# Nanobody variants against macrophage migration inhibitory factor

The target is macrophage migration inhibitory factor (MIF) from Eubacteriales.

Target sequence: MPRITVKTNVFLNREKKYRMTLEFKEAIELIPCEKASFVMADFEDEAFMLFGDEAASDPCAAIEVAVIQDAIDKYDKEIFVQVLARMTETVMKYTQIPEDRIFAYYRNSPLWTYKRQDIIGTLVHV

Starting nanobody, numbered sequentially along the chain: EVQLVESGGGLVQAGGSLRLSCVASGITISDRSMAWYRQPPGNERDWVATIGRKLPAYADSVKGRFTVSRDNAKNTLYLQMNSLEPEDTATYYCWDGWDDIWGQGTLVTVSS

Here is the predicted structure of the unmutated complex.
Amino acid sequence: MPRITVKTNVFLNREKKYRMTLEFKEAIELIPCEKASFVMADFEDEAFMLFGDEAASDPCAAIEVAVIQDAIDKYDKEIFVQVLARMTETVMKYTQIPEDRIFAYYRNSPLWTYKRQDIIGTLVHV
Amino acid sequence: EVQLVESGGGLVQAGGSLRLSCVASGITISDRSMAWYRQPPGNERDWVATIGRKLPAYADSVKGRFTVSRDNAKNTLYLQMNSLEPEDTATYYCWDGWDDIWGQGTLVTVSS
């Protein structure tokens, strides 16, 4: 079950958040064993963020994608990099933040539950 | 029983084109991502292309030359390969990532 968090110091209205989530779902479908219907996206916009040597609120963002443990090691790394690249493009499109001020990364999560059940054994295994 | 059967491989000169097909049975390919991999002689399998419900993705080595698509009515995955190079010589496999099922492969040989 992928969970996507966008943190940015830029304002995002609800329509933008909705449209960005649709684009994130399309990108997630490129990852084997991930389903767009299980995507949960949340946004922390207008955050206080400092990046680099800048003291001002110059635009920036971070994209975190929580995925199940070992999925990245099982499948070709290039696929996962291209997914993050598409999510970065989506953030650039709706915020106008320059690419060099956006980080995107995966967070491995070793244990997941859904409906009070462990879902790791039913989604991805090696 | 899930089966994937590739076809369309063969010998082609550099600069030529081929279209590979992968016919699926026992699954409906329109509801999942499907992929093409290739195994060059004496090497590991390399990712070539993936297609989700809406978006394709390509390895950098084939971007702009290869196109992945599907025909949902025929339950068939395609790989259109243009501007072929000798480095594209490999056995090409289709893959269902949901069920982790591979086809038997189809050999593509690109001569100079």
């Amino acid at each position: 079950m992928p969970r996507i968090t966008v943190k940015t110091n830029v304002f995002l209205n609800r329509e933008k958040k909705y449209r960005m989530t649709l684009e994130f779902k399309e990108a997630i479908e490129l990852i084997p064993c991930e389903k767009a219907s299980f995507v949960m996206a949340d946004f922390e916009d207008e955050a206080f963020m400092l990046f680099g040597d800048e003291a001002a609120s110059d635009p920036c963002a971070a994209i975190e994608v929580a995925v199940i443990q070992d999925a990245i090691d099982k499948y070709d790394k290039e696929i996962f990099v291209q997914v993050l690249a598409r999510m970065t493009e989506t953030v650039m499109k709706y915020t106008q933040i320059p690419e060099d001020r956006i980080f995107a990364y995966y967070r491995n999560s070793p244990l997941w539950t859904y409906k009070r059940q462990d879902i790791i054994g039913t989604l991805v295994h090696v | 029983e899930v089966q994937l059967v590739e076809s369309g491989g063969g010998l082609v000169q550099a600069g030529g084109s081929l279209r590979l097909s992968c016919v699926a049975s026992g699954i409906t390919i329109s509801d999942r991502s499907m992929a093409w991999y290739r195994q060059p002689p004496g090497n590991e399998r390399d990712w070539v292309a993936t297609i989700g419900r809406k978006l394709p993705a390509y390895a950098d080595s084939v971007k702009g030359r290869f196109t992945v698509s599907r025909d949902n009515a025929k339950n068939t995955l395609y790989l259109q390969m243009n501007s072929l190079e000798p480095e594209d010589t490999a056995t090409y496999y289709c893959w269902d990532g949901w069920d982790d099922i591979w086809g038997q492969g189809t050999l593509v040989t690109v001569s100079s």

All structures and binding effects described here are computed predictions, not measurements.

## Round 1: L55A

This swap shortens Leu55 in CDR2. The starting design has no reliable pose, so the leucine has no assignable contacts. Predicted binding moves downward, and the starting design remains the parent, the best design so far. The variant cannot be placed reliably either, so contacts offer no explanation.

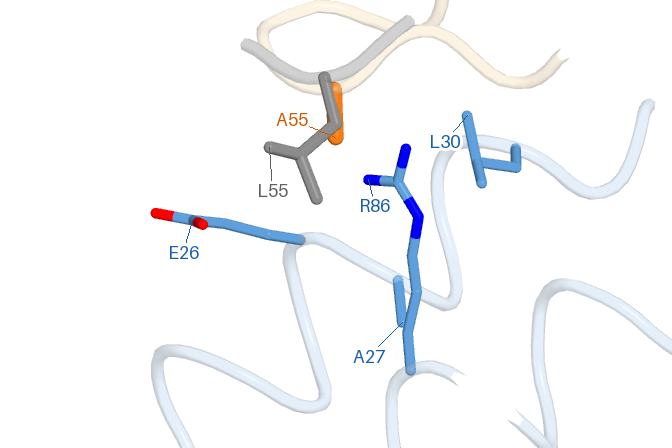
L55A near target Glu26, Leu30 and Arg86, with the old side chain gray, the new one orange and target residues blue. Here and below, any dashes link polar atoms that lie close in one sampled model; a bond that most other predictions lack is treated as absent in the text.

## Round 2: G97A

G97A adds a methyl group to CDR3, where Gly97 likewise has no assignable contacts. The result is a better predicted binder, which becomes the parent. Ala97 rests against target Pro32, and this small nonpolar contact may help settle the pose.

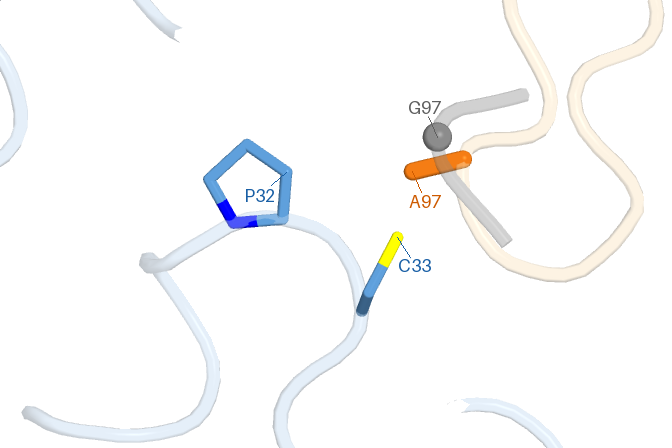
G97A beside target Pro32 and Cys33.

## Round 3: P56L and A97G

In CDR2, Pro56 hydrogen-bonds through its backbone to target Arg86, while Ala97 touches target Pro32. With both swaps, predicted binding is up against the parent, and both carry forward.

Leu56 keeps the backbone bond, and Gly97 forms one to target His125. Binder Ala35 meets target Pro32, while binder Thr50 and Leu55 engage target Leu30. Only P56L now differs from the start, so it accounts for the gain over that design, perhaps by freeing a backbone that proline constrained.

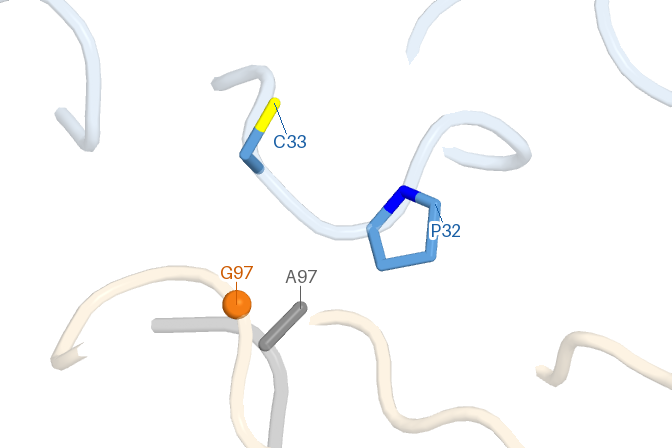
A97G beside target Pro32 and Cys33.

## Round 4: S33H and W95Y

Ser33 in CDR1 hydrogen-bonds to the backbone of target Glu29 and touches Pro32. Trp95 in CDR3 lies against target Pro32 and Tyr75. The predicted advantage goes to the parent by a wide margin. The variant has no dependable pose. Histidine may crowd the target backbone, or tyrosine may bring a hydroxyl into a nonpolar contact.

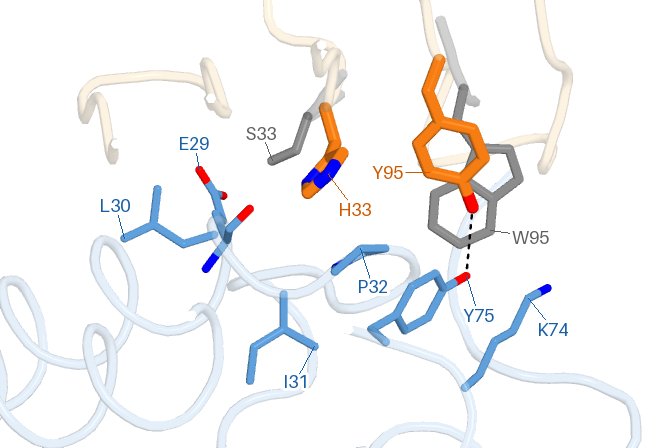
S33H and W95Y around target Glu29, Pro32 and Tyr75.

## Round 5: G52A and K54A

In CDR2, Gly52 grazes target Glu29 and Lys54 leans on target Glu26. On this prediction, the two alanines would make binding stronger, and both are kept.

Ala52 fits against target Glu29 and Leu30, and Ala54 retains the Glu26 contact, although binder Gly97 loses its bond to target His125. The added methyl may fill a small gap, and the lysine's charge seems dispensable, but their effects are not separated.

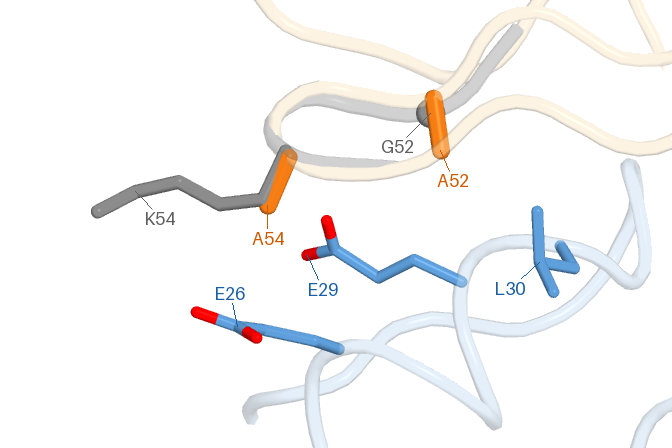
K54A and G52A facing target Glu26, Glu29 and Leu30.

## Round 6: A54H and A57Y

These CDR2 swaps enlarge Ala54, which touches target Glu26, and Ala57, which touches target Leu30. In the modelling, they appear to compromise binding severely, and the parent stays. No reliable pose emerges, possibly because one or both rings need more room than the target's helices leave.

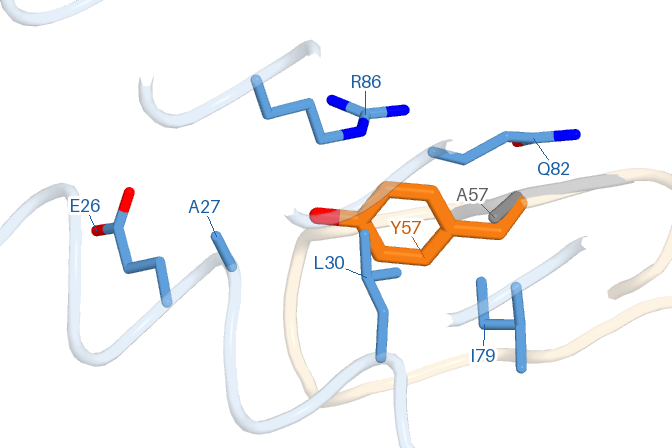
A57Y overlaid on the parent's pose, near target Leu30, Ile79, Gln82 and Arg86.

## Round 7: A59R and W95F

Ala59 in CDR2 only brushes target Glu78 and Gln82, and Trp95 now touches just target Pro32. Predicted binding moves upward, and this variant becomes the parent.

Arg59 forms salt bridges with target Asp76 and Glu78, and Phe95 reaches both target Pro32 and Tyr75. Framework residues Tyr37, Trp47 and Asp60 gain hydrogen bonds to target Tyr75, Asp76 and Gln82, respectively. Binder Ala35 leaves target Pro32, while the Thr50 hydrogen bond and Ala52 contact to target Leu30 disappear. Charge pairing and a more compact ring could both contribute.

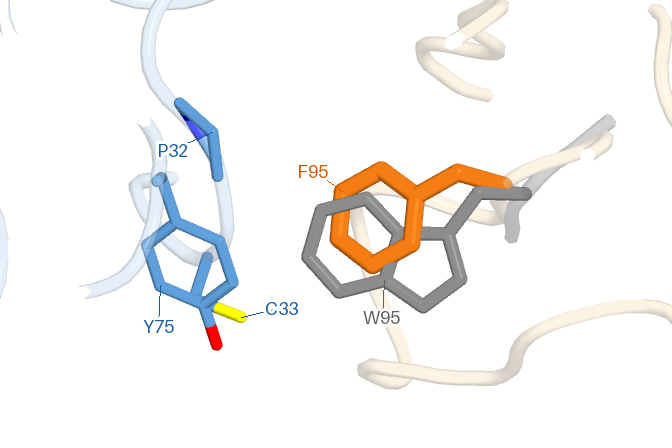
W95F beside target Pro32, Cys33 and Tyr75.

## Round 8: A52G and Y58S

Ala52 sits against target Glu29, and Tyr58 in CDR2 bonds through its backbone to target Gln82. The swaps give a worse predicted binder and are dropped.

Ser58 keeps that bond, but Gly52 makes only glancing contact. Binder Arg53 gains contacts with target Glu29, while binder Gly97 and Asp100 lose their hold on target Cys33, and binder Trp102 leaves target Tyr75. Trimming these side chains may shift the whole nanobody.

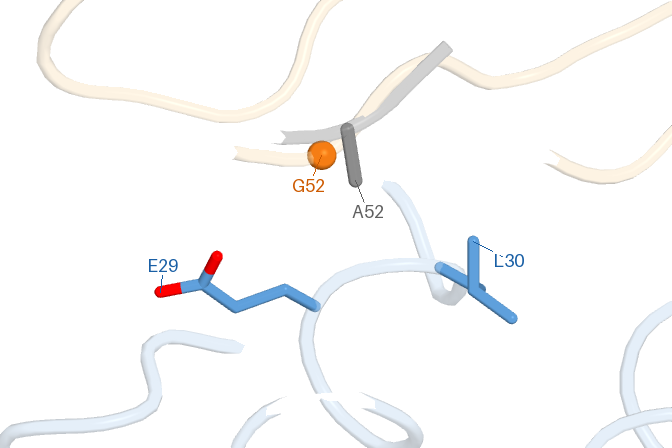
A52G facing target Glu29 and Leu30.

## Round 9: A52I

This swap places isoleucine where Ala52 meets target Glu29. Predicted binding is sharply down against the parent, which is retained. The variant finds no trustworthy pose, suggesting that a side chain branched close to the backbone fits poorly here.

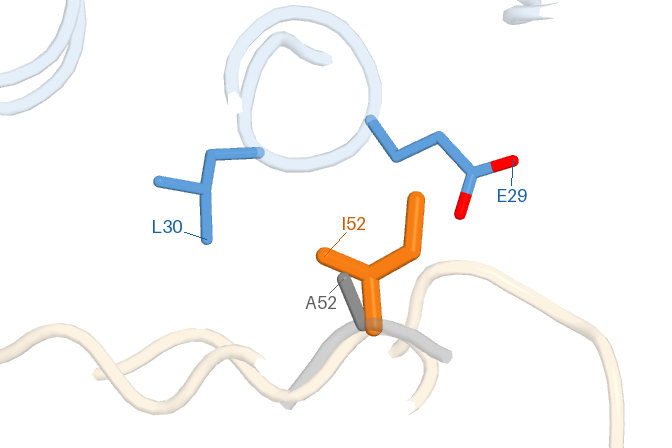
A52I overlaid on the parent's pose, near target Glu29 and Leu30.

## Round 10: L55F and L56F

Leu55 nestles among target Glu26, Leu30 and Arg86, and the Leu56 backbone bonds to Arg86. In computed binding, the parent holds a large advantage and stays.

Both phenylalanines preserve those contacts, and binder Arg53 adds a backbone bond to target Glu29. However, binder Tyr37 loses target Tyr75, and binder Asp60 loses its bond to target Gln82. The rings may fit locally at the cost of displacing the framework.

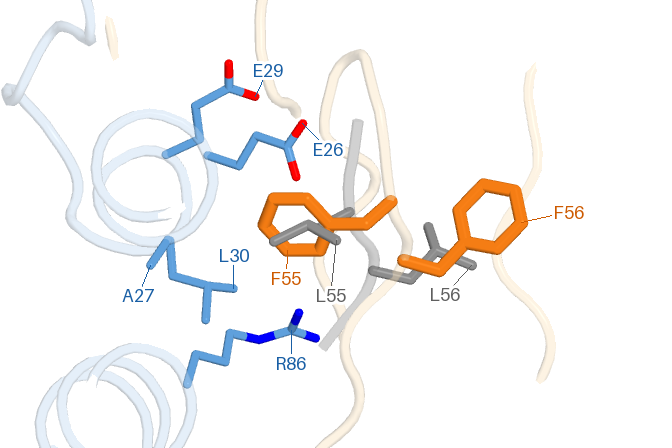
L55F and L56F near target Glu26, Leu30 and Arg86.

## Round 11: S33N and F95I

Ser33 bonds to the backbone of target Glu29, and Phe95 spans target Pro32 and Tyr75. On this prediction, the swaps would make binding weaker, so neither is kept.

Asn33 bonds to the target backbone at Glu29, Ile31, Pro32 and Glu34, but Ile95 has no stable partner. Binder Tyr37 loses its bond to target Tyr75, and binder Gly97 and Asp100 lose contacts with target Cys33. The new hydrogen bonds, here and elsewhere, apparently do not offset the lost packing.

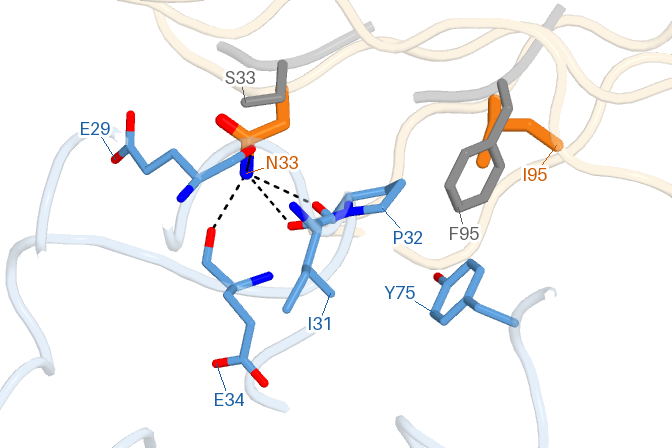
S33N and F95I around target Glu29, Pro32, Glu34 and Tyr75.

## Round 12: L56R and A57G

Leu56 bonds through its backbone to target Arg86, and Ala57 touches target Leu30. As modelled, the swaps appear to compromise binding, and the parent stands.

Arg56 keeps the backbone bond, while Gly57 merely skims target Leu30 and Gln82. Binder Tyr37 leaves target Tyr75, and binder Arg59 loses its salt bridge to target Glu78. The missing methyl or a positive charge near target Arg86 could be responsible.

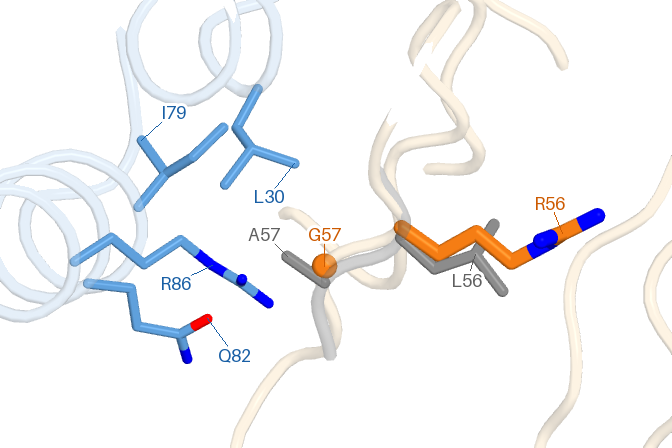
A57G and L56R near target Leu30, Gln82 and Arg86.

## Round 13: T50M and W98D

Thr50 in CDR2 contacts target Leu30, and Trp98 in CDR3 lies along target Lys35. Predicted binding moves steeply downward, leaving the parent in place. The pose becomes uncertain. Aspartate could in principle pair with lysine, but it gives up the broad tryptophan surface, and methionine may be too long for its site.

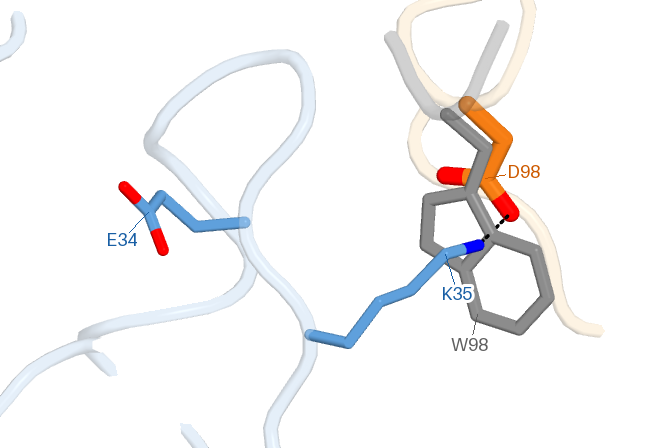
W98D beside target Glu34 and Lys35.

## Round 14: L56A and F95W

Leu56 provides the backbone bond to target Arg86, and Phe95 covers target Pro32 and Tyr75. The variant is a worse predicted binder and is set aside.

Ala56 and Trp95 keep these contacts, and binder Trp98 gains target Cys33. Yet the links from binder Tyr37 to target Tyr75 and binder Asp60 to target Gln82 vanish. Their hydrogen bonds arrived in round 7, so the larger ring may hold the framework away, though L56A could also contribute.

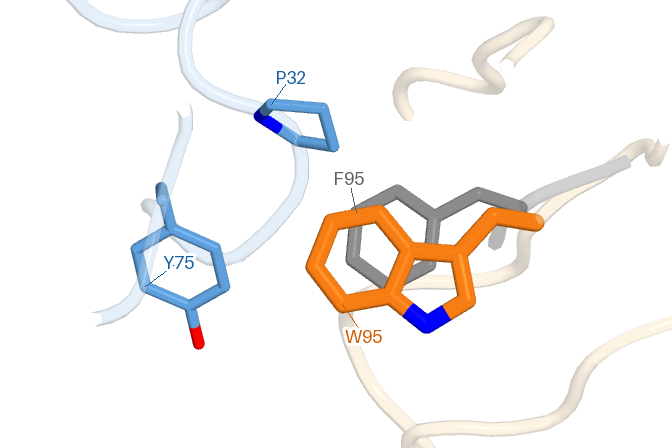
F95W beside target Pro32 and Tyr75.

## Round 15: Y58E and R59V

The Tyr58 backbone bonds to target Gln82, and Arg59 pairs with target Asp76 and Glu78. Predicted binding is far down against the parent, and both swaps are discarded.

Glu58 retains the backbone bond and Val59 still touches target Glu78, but the salt bridges are gone, along with the same Tyr37 and Asp60 links. Removing a positive charge while adding a negative one probably suits this acidic patch poorly.

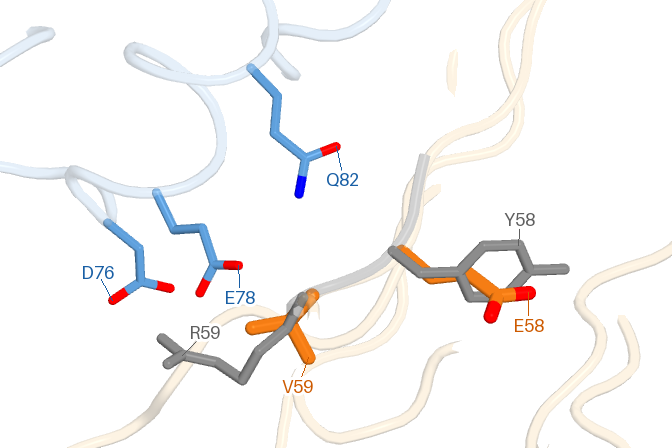
R59V and Y58E near target Asp76, Glu78 and Gln82.

## Round 16: A52F and D100K

Ala52 touches target Glu29. Asp100 in CDR3 forms a salt bridge with target Lys74, hydrogen-bonds to Tyr75 and sits against Cys33 and Tyr75. The predicted advantage goes to the parent, which stays.

Lys100 keeps only faint contacts and puts a like charge near target Lys74, a plausible cost. Phe52 still touches target Glu29, so size alone seems not to explain round 9. Nearby, however, binder Arg53, Ala54 and Leu55 lose interactions with target Glu29, Glu26 and Arg86, respectively.

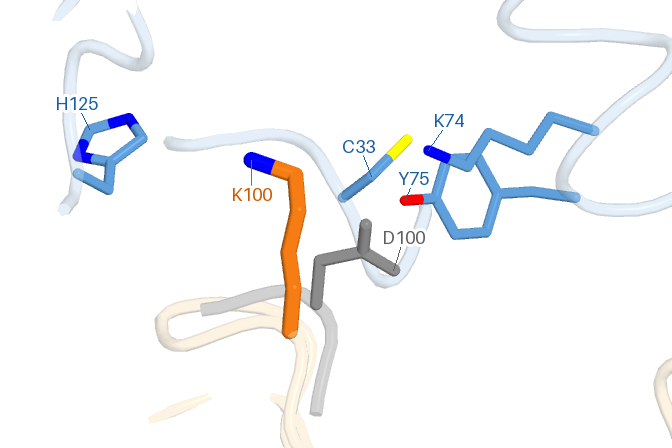
D100K among target Cys33, Lys74, Tyr75 and His125.

## Final design and target preferences

The best design comes from round 7 and carries G52A, K54A, P56L, A59R and W95F. It is predicted to bind far better than the start, with a confidently modelled interface.

Final sequence: EVQLVESGGGLVQAGGSLRLSCVASGITISDRSMAWYRQPPGNERDWVATIARALLAYRDSVKGRFTVSRDNAKNTLYLQMNSLEPEDTATYYCFDGWDDIWGQGTLVTVSS

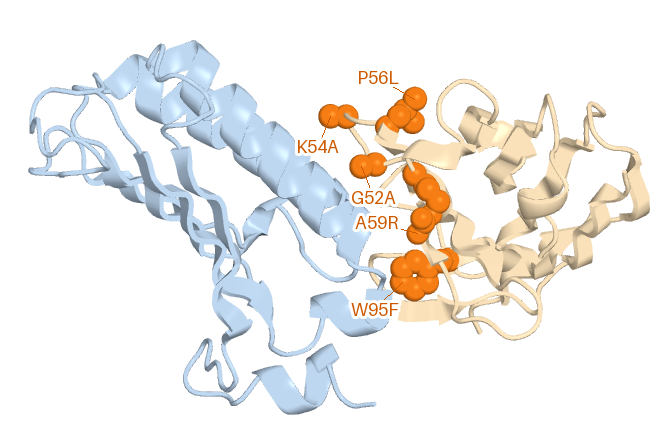
The final complex, with the target pale blue, the binder pale orange and side chains changed from the start as orange spheres.

Against the target helix bearing Glu26, Glu29 and Leu30, the predictions favor compact binder residues at 50, 52, 54 and 57, with leucine at 55 and serine at 33. Binder positions 56 and 58 bond through their backbones, yet leucine and tyrosine fare best among the variants tried.

Around target Pro32, Cys33, Lys35 and Tyr75, they favor Phe95, Gly97 and Trp98, supported by framework Tyr37 and Trp102. Framework Trp47 and Asp60 hold the stretch from target Asp76 to Gln82. Binder charges should complement the target's: Arg53 with Glu29, Arg59 with Asp76 and Glu78, and Asp100 with Lys74.

The predictions disfavor isoleucine at binder position 52. Less certainly, since those swaps come in pairs, they disfavor new rings in CDR2, loss of the salt bridges, and changes that pull binder Tyr37 away from target Tyr75.